# Sequence edits in a nanobody against a Bifidobacterium bifidum ATP-binding protein

The target is an ATP-binding protein from Bifidobacterium bifidum.

Target sequence: MRRLCDALREELAGKGFHGGFALHDNGLMEDIDPDHMTLLGELLNEIAHNIIRHCPAGCEFDCSVMLHDDVAEVTQYNSVTHPADKSETAVSTRMGLGLCRDRLLHIGGMLRTEVEDGTWMLYARVPLTHQT

Starting nanobody, numbered sequentially along the chain: DVQLVESGGGLVQPGGSLRLSCAASESISNLAVIAWYRQGPGEQRELVAVIFSNGFTFYADSVKGRFTISRDNAKNMVYLLMSNLRPEDTAVYYCNRLDDEPWGQGTQVTVSS

Here is the predicted structure of the unmutated complex.
């Protein structure tokens, strides 16, 4: 997971997108479900793709992954620089996030996105163990 | 499971100020996001303010410039400072992780003219 975050940060920097893409391990439990970890990785890939596809070059962004107990919490924000870009960044143009949202809901997680006053915000909660 | 308990509500005159508190049962440094919501009479619960663990804040348009969310990791507390209160700010206020269950009892804020 840490290697993926580093690789995505480097790819974004190489394309002119400046920001953080950090992992924080605050005490992850053992017996992590590899399928849920794969979904987390797919979510992070989709976030990076949406930054590249929808933010102007040089947009500021931050993405953080917090691992604690049996959950990963993903927080992400970036600026949107134009109202027309804001209208074109509707959820329908980010179909990969919609698929991630559906898969997260199926495993007891969630994904929320907001756009307000020139700012995009994303929060996701990814269960990392089987639910009992 | 983290428990979040709201307090600090009350009756206040229009133009007044009030600070709400959200006390956590475990360290808030392990919570990526904490938010304040409100639910007015006959209304659906709406998001008011968000704070990330890295200090990023996000506000609904209706409260931007009047409300301030903050966190104190040492006291294990999140605050909502409400200024220039209006009758339409009358609601039960809740703190929680974003779109998480269960919800607490909330704290009533009444702005009476």
């Amino acid at each position: 997971m840490r290697r993926l975050c580093d690789a995505l940060r480097e790819e974004l920097a190489g394309k002119g997108f400046h920001g953080g893409f950090a992992l924080h391990d605050n005490g992850l439990m053992e017996d992590i479900d590899p399928d849920h970890m794969t979904l987390l990785g797919e979510l992070l890939n989709e976030i990076a793709h949406n930054i590249i596809r929808h933010c102007p070059a040089g947009c500021e962004f931050d993405c953080s992954v917090m691992l604690h107990d049996d959950v990963a919490e993903v927080t992400q924000y970036n600026s949107v620089t134009h109202p027309a870009d804001k209208s074109e960044t509707a959820v329908s143009t980010r179909m990969g996030l919609g698929l991630c949202r559906d898969r997260l809901l199926h495993i007891g997680g969630m994904l929320r996105t907001e756009v307000e006053d020139g700012t995009w915000m994303l929060y996701a909660r990814v269960p990392l163990t089987h639910q009992t | 499971d983290v428990q979040l308990v709201e307090s600090g509500g009350g009756l206040v005159q229009p133009g007044g100020s009030l600070r709400l508190s959200c006390a956590a049962s475990e360290s808030i440094s392990n919570l990526a996001v904490i938010a304040w919501y409100r639910q007015g009479p006959g209304e659906q619960r709406e998001l008011v303010a968000v704070i990330f663990s890295n200090g990023f804040t996000f506000y609904a348009d209706s409260v931007k410039g009047r409300f301030t969310i903050s966190r104190d990791n040492a006291k294990n507390m999140v605050y909502l400072l409400m200024s220039n209160l209006r009758p339409e700010d009358t609601a039960v206020y809740y703190c929680n992780r974003l779109d998480d269950e269960p919800w607490g009892q909330g704290t009533q804020v009444t702005v009476s003219s």

All structures and binding effects described here are predicted by computation, and none has been measured.

## 1. p.Phe52Trp

The binder edit p.Phe52Trp sharply decreases predicted affinity. In the starting design, Phe52 of CDR2 rests against target Thr75, Tyr77 and Met121, whereas the mutant cannot be placed reliably on the target. The larger indole may not fit a site that accommodates a phenyl ring. The starting design remains the parent sequence, which changes only when a mutant improves on it.

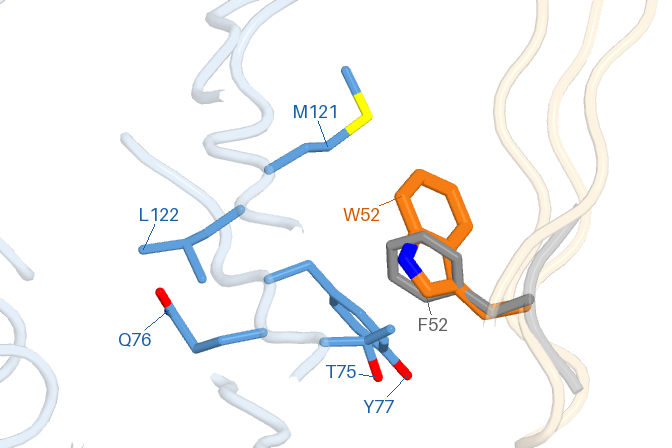
Close-up of p.Phe52Trp, with the old side chain in gray, the new one in orange and target residues, including Thr75, Tyr77 and Met121, in blue. The close-ups each come from a single predicted structure, whose polar contacts are dashed; the description keeps to bonds found in a majority of the models.

## 2. p.Leu31Trp + p.Phe58Leu

Predicted binding is reduced by p.Leu31Trp + p.Phe58Leu. Binder position 31, in CDR1, only grazes target Met66 and Glu73 with either side chain. In CDR2, Phe58 lies against target Glu114, Glu116 and Met121, while Leu58 meets Asp117, Thr119 and Met121. Binder Arg97 gains a salt bridge to target Glu73, but binder Asn54, Phe56 and Leu98 lose contacts with target Asp62, Met121 and Arg112, respectively. Removing the aromatic ring may unsettle the packing, although neither edit is tested alone.

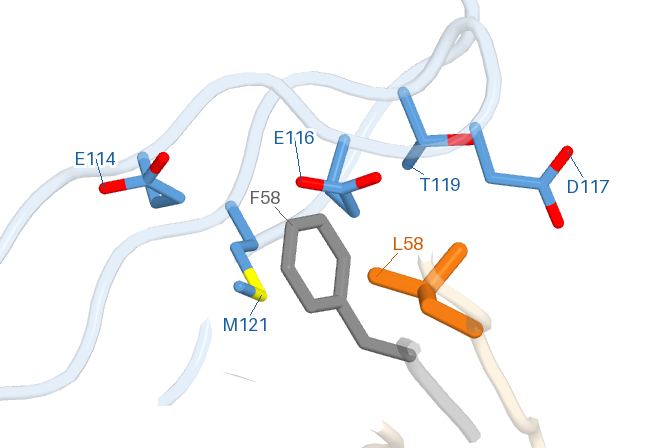
The p.Phe58Leu edit with target Glu114, Glu116, Asp117, Thr119 and Met121.

## 3. p.Arg97Ile

A large predicted loss follows p.Arg97Ile. Arg97, in binder CDR3, sits near the like charge of target Arg125, yet removing this possible repulsion leaves no dependable model of the complex. Target Glu73 is also nearby, so a long polar side chain may suit the site better than a branched hydrocarbon.

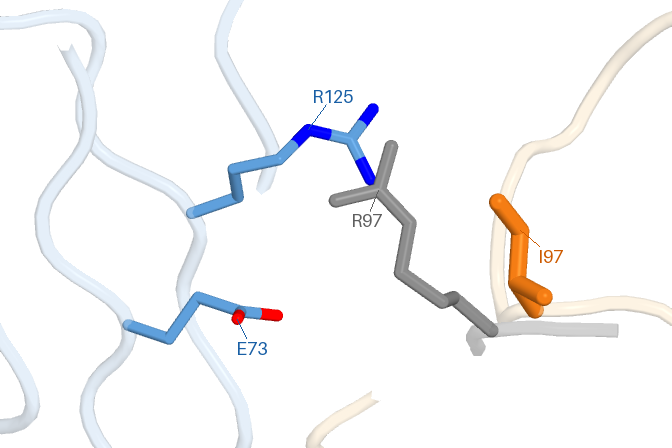
The p.Arg97Ile edit with target Glu73 and Arg125.

## 4. p.Ala32Lys

The edit p.Ala32Lys is expected to hurt binding severely. Ala32 of CDR1 fits against target Met66 and Glu73, with a backbone hydrogen bond to the latter. Although lysine could in principle pair with that glutamate, the mutant has no well-defined binding mode, suggesting too little room for a long side chain.

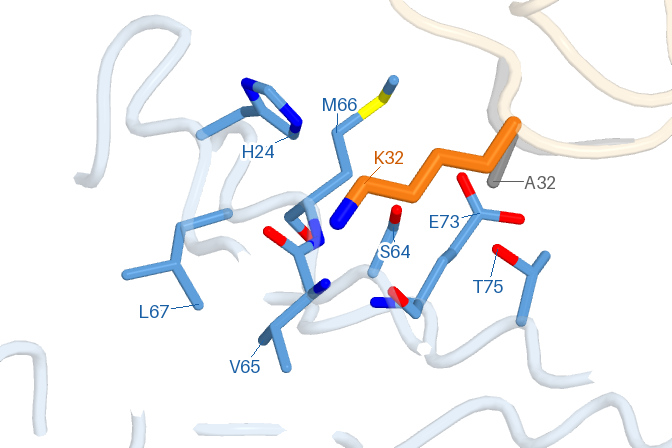
The p.Ala32Lys mutant overlaid on the parent pose, with target Met66, Glu73 and Thr75.

## 5. p.Asp99Arg

With p.Asp99Arg, predicted affinity increases. Asp99 of CDR3 forms a salt bridge with target Arg112. Arg99 still lies against that residue, adds a backbone hydrogen bond to it, and makes its salt bridge with target Glu114 instead. Elsewhere, binder Tyr37 gains a hydrogen bond to target Glu114, and binder Val33 and Phe58 pick up target Thr75 and Thr119, respectively.

Binder Lys64 loses its salt bridge to target Asp117, but an unfavorable approach between binder Asp61 and target Glu116 also disappears. The charge reversal plausibly helps by engaging both Arg112 and Glu114 along one target strand. This mutant becomes the parent sequence.

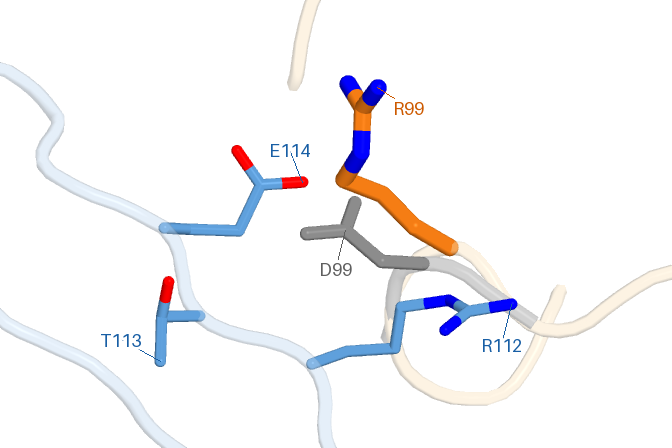
The p.Asp99Arg edit with target Arg112, Thr113 and Glu114, the old binder overlaid on the new pose.

## 6. p.Phe56Leu

Predicted binding is greatly reduced by p.Phe56Leu. Both side chains at this CDR2 position contact target Tyr77, and binder Asn30 even gains a hydrogen bond to target Asn26. The contacts do not explain the loss.

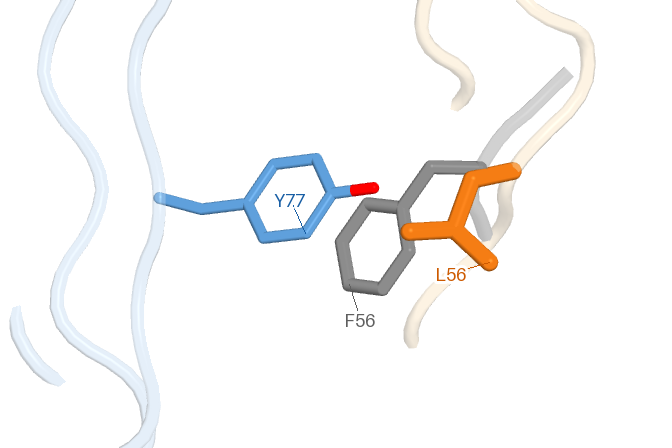
The p.Phe56Leu edit with target Tyr77.

## 7. p.Ala32Lys

Repeated in the parent sequence that carries Arg99, p.Ala32Lys again gives a large predicted loss. Binder Ala32 sits against target Glu73 here, and the lysine mutant yields no credible complex. The repeat supports the inference that space at this position is limited.

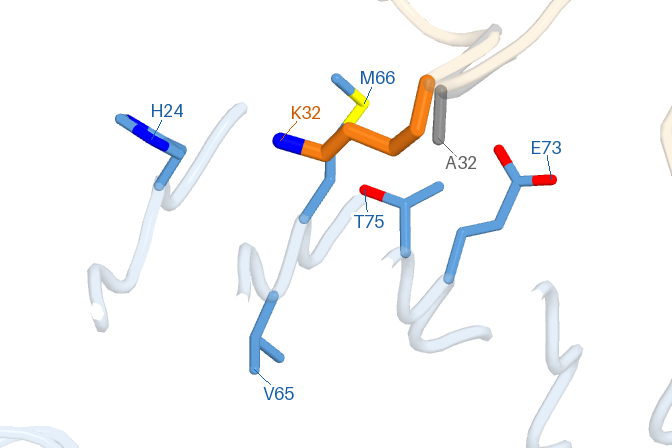
The p.Ala32Lys mutant overlaid on the parent pose, with target Val65, Met66 and Glu73.

## 8. p.Phe56Met + p.Leu98Met

The pair p.Phe56Met + p.Leu98Met improves predicted binding. Met56 in CDR2 keeps the contact with target Tyr77. In CDR3, Met98 retains target Glu114 and Tyr123 and exchanges Met121 for Arg112. Binder Phe58 gains target Tyr77 and leaves Glu116, while binder Lys64 recovers its salt bridge to target Asp117 as binder Asp61 loses its hydrogen bond and packing there.

Flexible, unbranched methionine may adapt to these surfaces better than leucine does, but the gain cannot be assigned to either edit. Both are carried forward in the parent sequence.

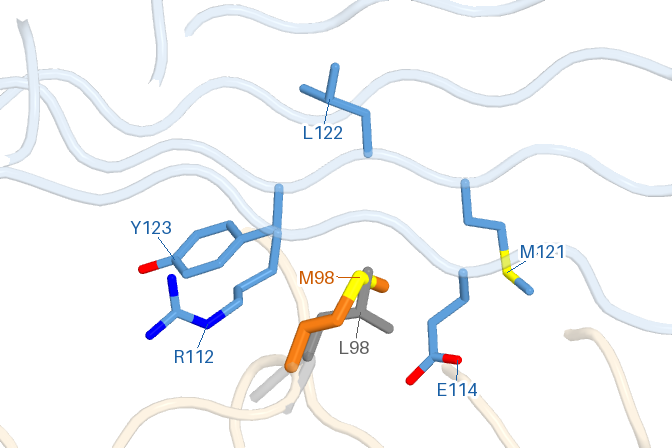
The p.Leu98Met edit with target Arg112, Glu114, Met121 and Tyr123.

## 9. p.Ala32His

Predicted affinity decreases steeply with p.Ala32His. Whereas binder Ala32 contacts target Glu73, His32 meets target Asp62, with the nanobody in a different orientation. As with lysine, a larger side chain appears incompatible with the original fit.

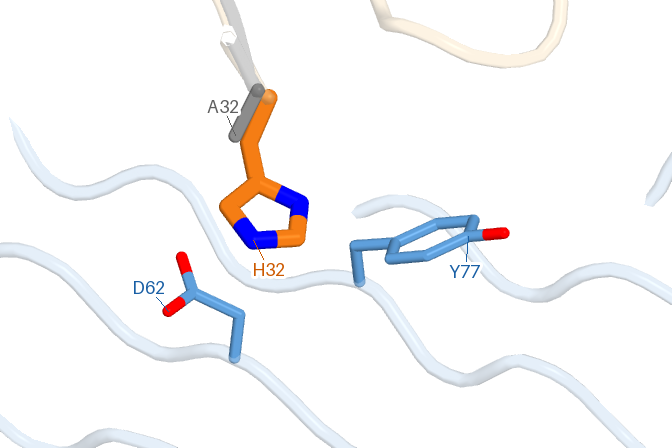
The p.Ala32His edit with target Asp62 and Tyr77, the old binder overlaid on the new pose.

## 10. p.Arg97Thr

The p.Arg97Thr mutant shows a large predicted loss. In the current parent sequence, binder Arg97 forms a salt bridge with target Glu73 and lies against Tyr123, despite the nearby target Arg125. Threonine is uncharged and probably too short to replace these interactions, and no reliable bound arrangement emerges.

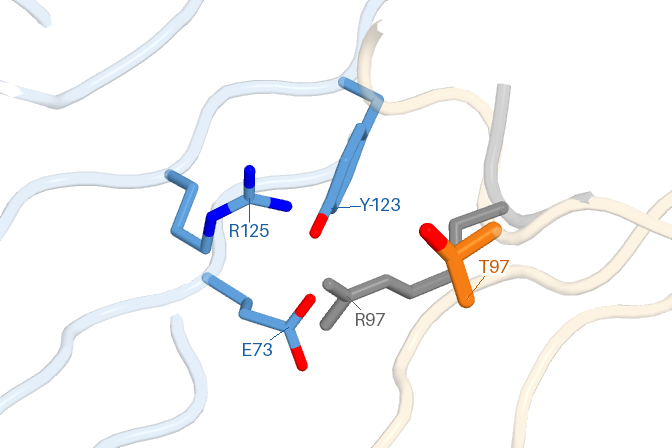
The p.Arg97Thr mutant overlaid on the parent pose, with target Glu73, Tyr123 and Arg125.

## 11. p.Phe58Met

The edit p.Phe58Met is expected to hurt binding considerably. Binder Phe58 spans target Tyr77, Thr119 and Met121, and with methionine the nanobody's placement becomes uncertain. Together with the earlier mutant containing Leu58, this suggests that the patch needs a flat aromatic ring and that hydrophobicity alone is insufficient.

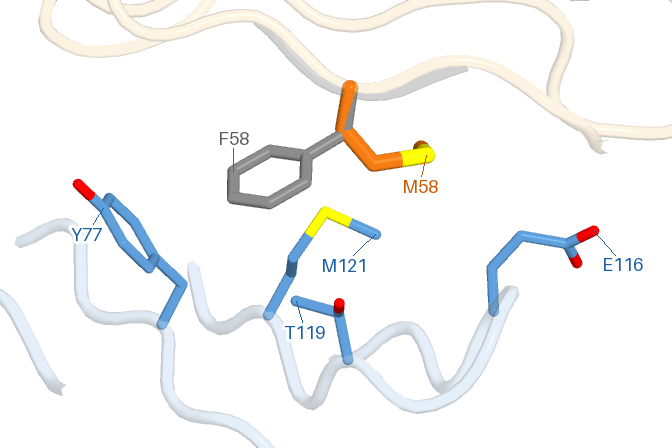
The p.Phe58Met mutant overlaid on the parent pose, with target Tyr77, Thr119 and Met121.

## 12. p.Arg97Gln + p.Asp100Ile

Predicted affinity decreases with p.Arg97Gln + p.Asp100Ile, both in CDR3. Gln97 replaces the salt bridge to target Glu73 with a hydrogen bond and gives up target Tyr123. Ile100 keeps target Met110 and reaches Tyr123, but forfeits the salt bridge to target Arg125. Binder Met98 adds target Thr113, while binder Arg99 loses its packing against target Arg112. The missing charge pairs are a likely cause, though the edits cannot be weighed separately.

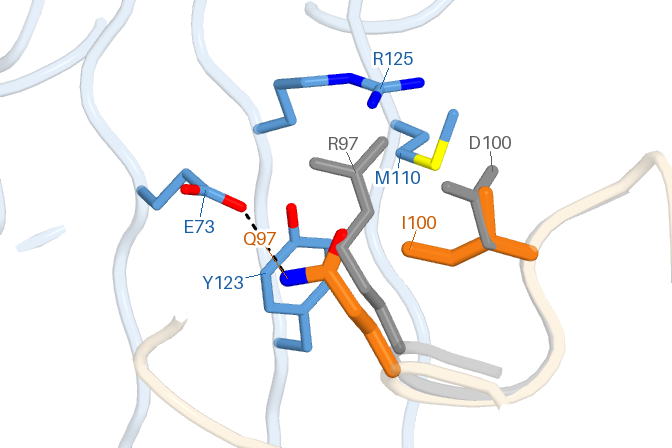
The p.Arg97Gln + p.Asp100Ile edits with target Glu73, Met110, Tyr123 and Arg125.

## 13. p.Arg97Val

For p.Arg97Val, predicted binding is strongly reduced. Binder Val97 still touches target Tyr123 but cannot pair with Glu73. The effects spread: binder Tyr37 and Met98 lose their respective hydrogen bond and packing with target Glu114, and binder Arg99 loses its backbone hydrogen bond to target Arg112. Isoleucine, threonine and valine all fare badly here, suggesting that arginine's reach and charge help position CDR3.

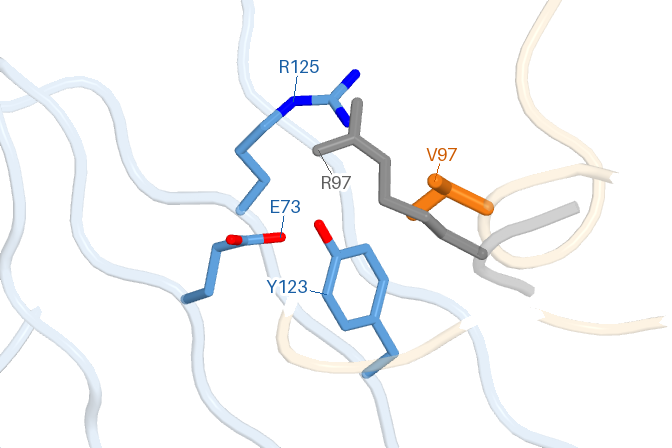
The p.Arg97Val edit with target Glu73, Tyr123 and Arg125.

## 14. p.Val33Phe

A large predicted loss accompanies p.Val33Phe. Val33 of CDR1 nestles against target Thr75 and Tyr123. Phe33 instead contacts target Arg112, Glu114, Met121, Leu122 and Tyr123 in an altered binding mode. The ring probably displaces the nanobody, so its wider local contacts come at the expense of the overall fit.

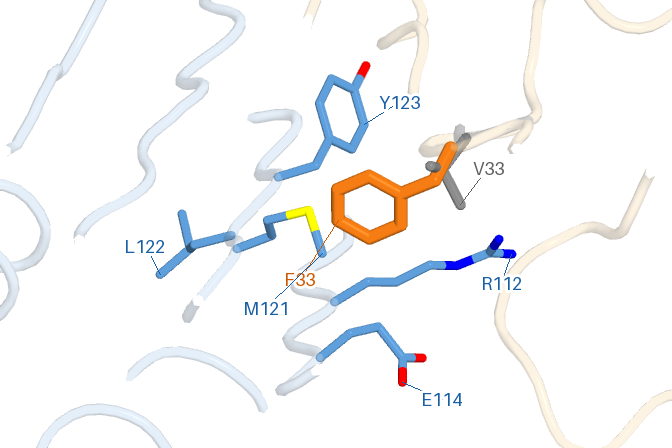
The p.Val33Phe edit with target Arg112, Glu114, Met121 and Tyr123, the old binder overlaid on the new pose.

## 15. p.Asn30Leu

The edit p.Asn30Leu markedly decreases predicted affinity. Asn30 of CDR1 hydrogen-bonds to target Asn26 and leans on target His68, while the mutant gives no trustworthy complex. Leucine is similar in size but lacks the amide, which suggests that polarity matters here.

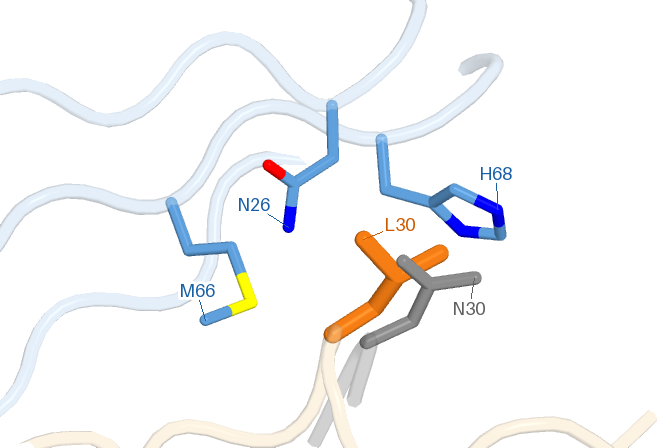
The p.Asn30Leu mutant overlaid on the parent pose, with target Asn26, Met66 and His68.

## 16. p.Leu31Ile

A predicted gain results from p.Leu31Ile. Both isomers at this CDR1 position make only marginal contact with target Met66 and Glu73, so direct contacts do not explain it. Binder Arg97 gains a hydrogen bond to target Tyr123, possibly through a small adjustment of the neighboring loops. The edit is retained.

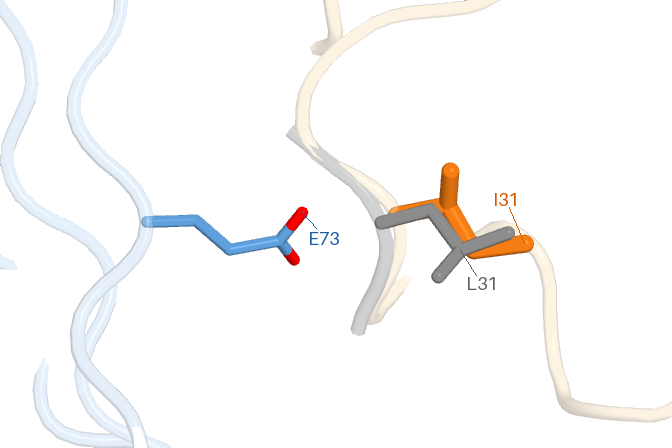
The p.Leu31Ile edit with target Glu73.

## Final design and target preferences

The best design carries p.Leu31Ile + p.Phe56Met + p.Leu98Met + p.Asp99Arg. Its predicted binding is greatly improved over the start, and its interface is modelled with confidence.

Final sequence: DVQLVESGGGLVQPGGSLRLSCAASESISNIAVIAWYRQGPGEQRELVAVIFSNGMTFYADSVKGRFTISRDNAKNMVYLLMSNLRPEDTAVYYCNRMRDEPWGQGTQVTVSS

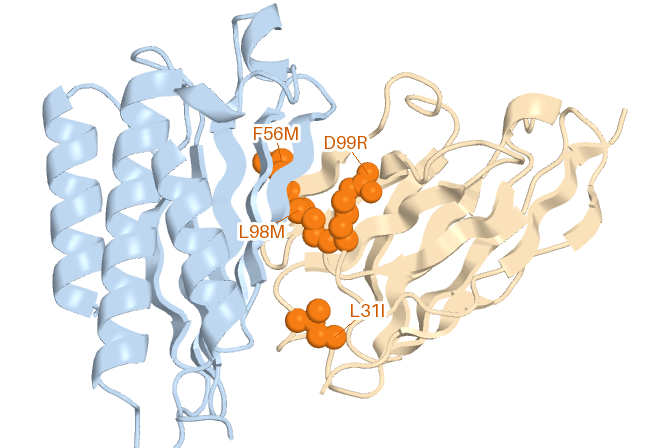
The whole final complex, with the target in pale blue, the binder in pale orange and side chains that differ from the start as orange spheres.

The predictions favor a binder that covers the target's strands around Thr75, Tyr77, Met121 and Tyr123 with closely fitted hydrophobic side chains: phenylalanine at binder positions 52 and 58, and compact valine at 33. Methionines at 56 and 98 are favored as a pair. In the rest of CDR1, the preferences are polar Asn30, small Ala32 and, apparently for indirect reasons, Ile31.

Around this core, the predictions favor complementary charges, with binder Arg97, Arg99, Asp100 and Lys64 facing target Glu73, Glu114, Arg125 and Asp117, respectively. Support is firmest for the arginines, since Asp100 is edited only in combination and Lys64 not at all. The predictions disfavor added bulk at binder positions 32, 33 and 52, leucine at 30 or 56, loss of the ring at 58, and short, branched replacements for Arg97, even though it sits near a like charge.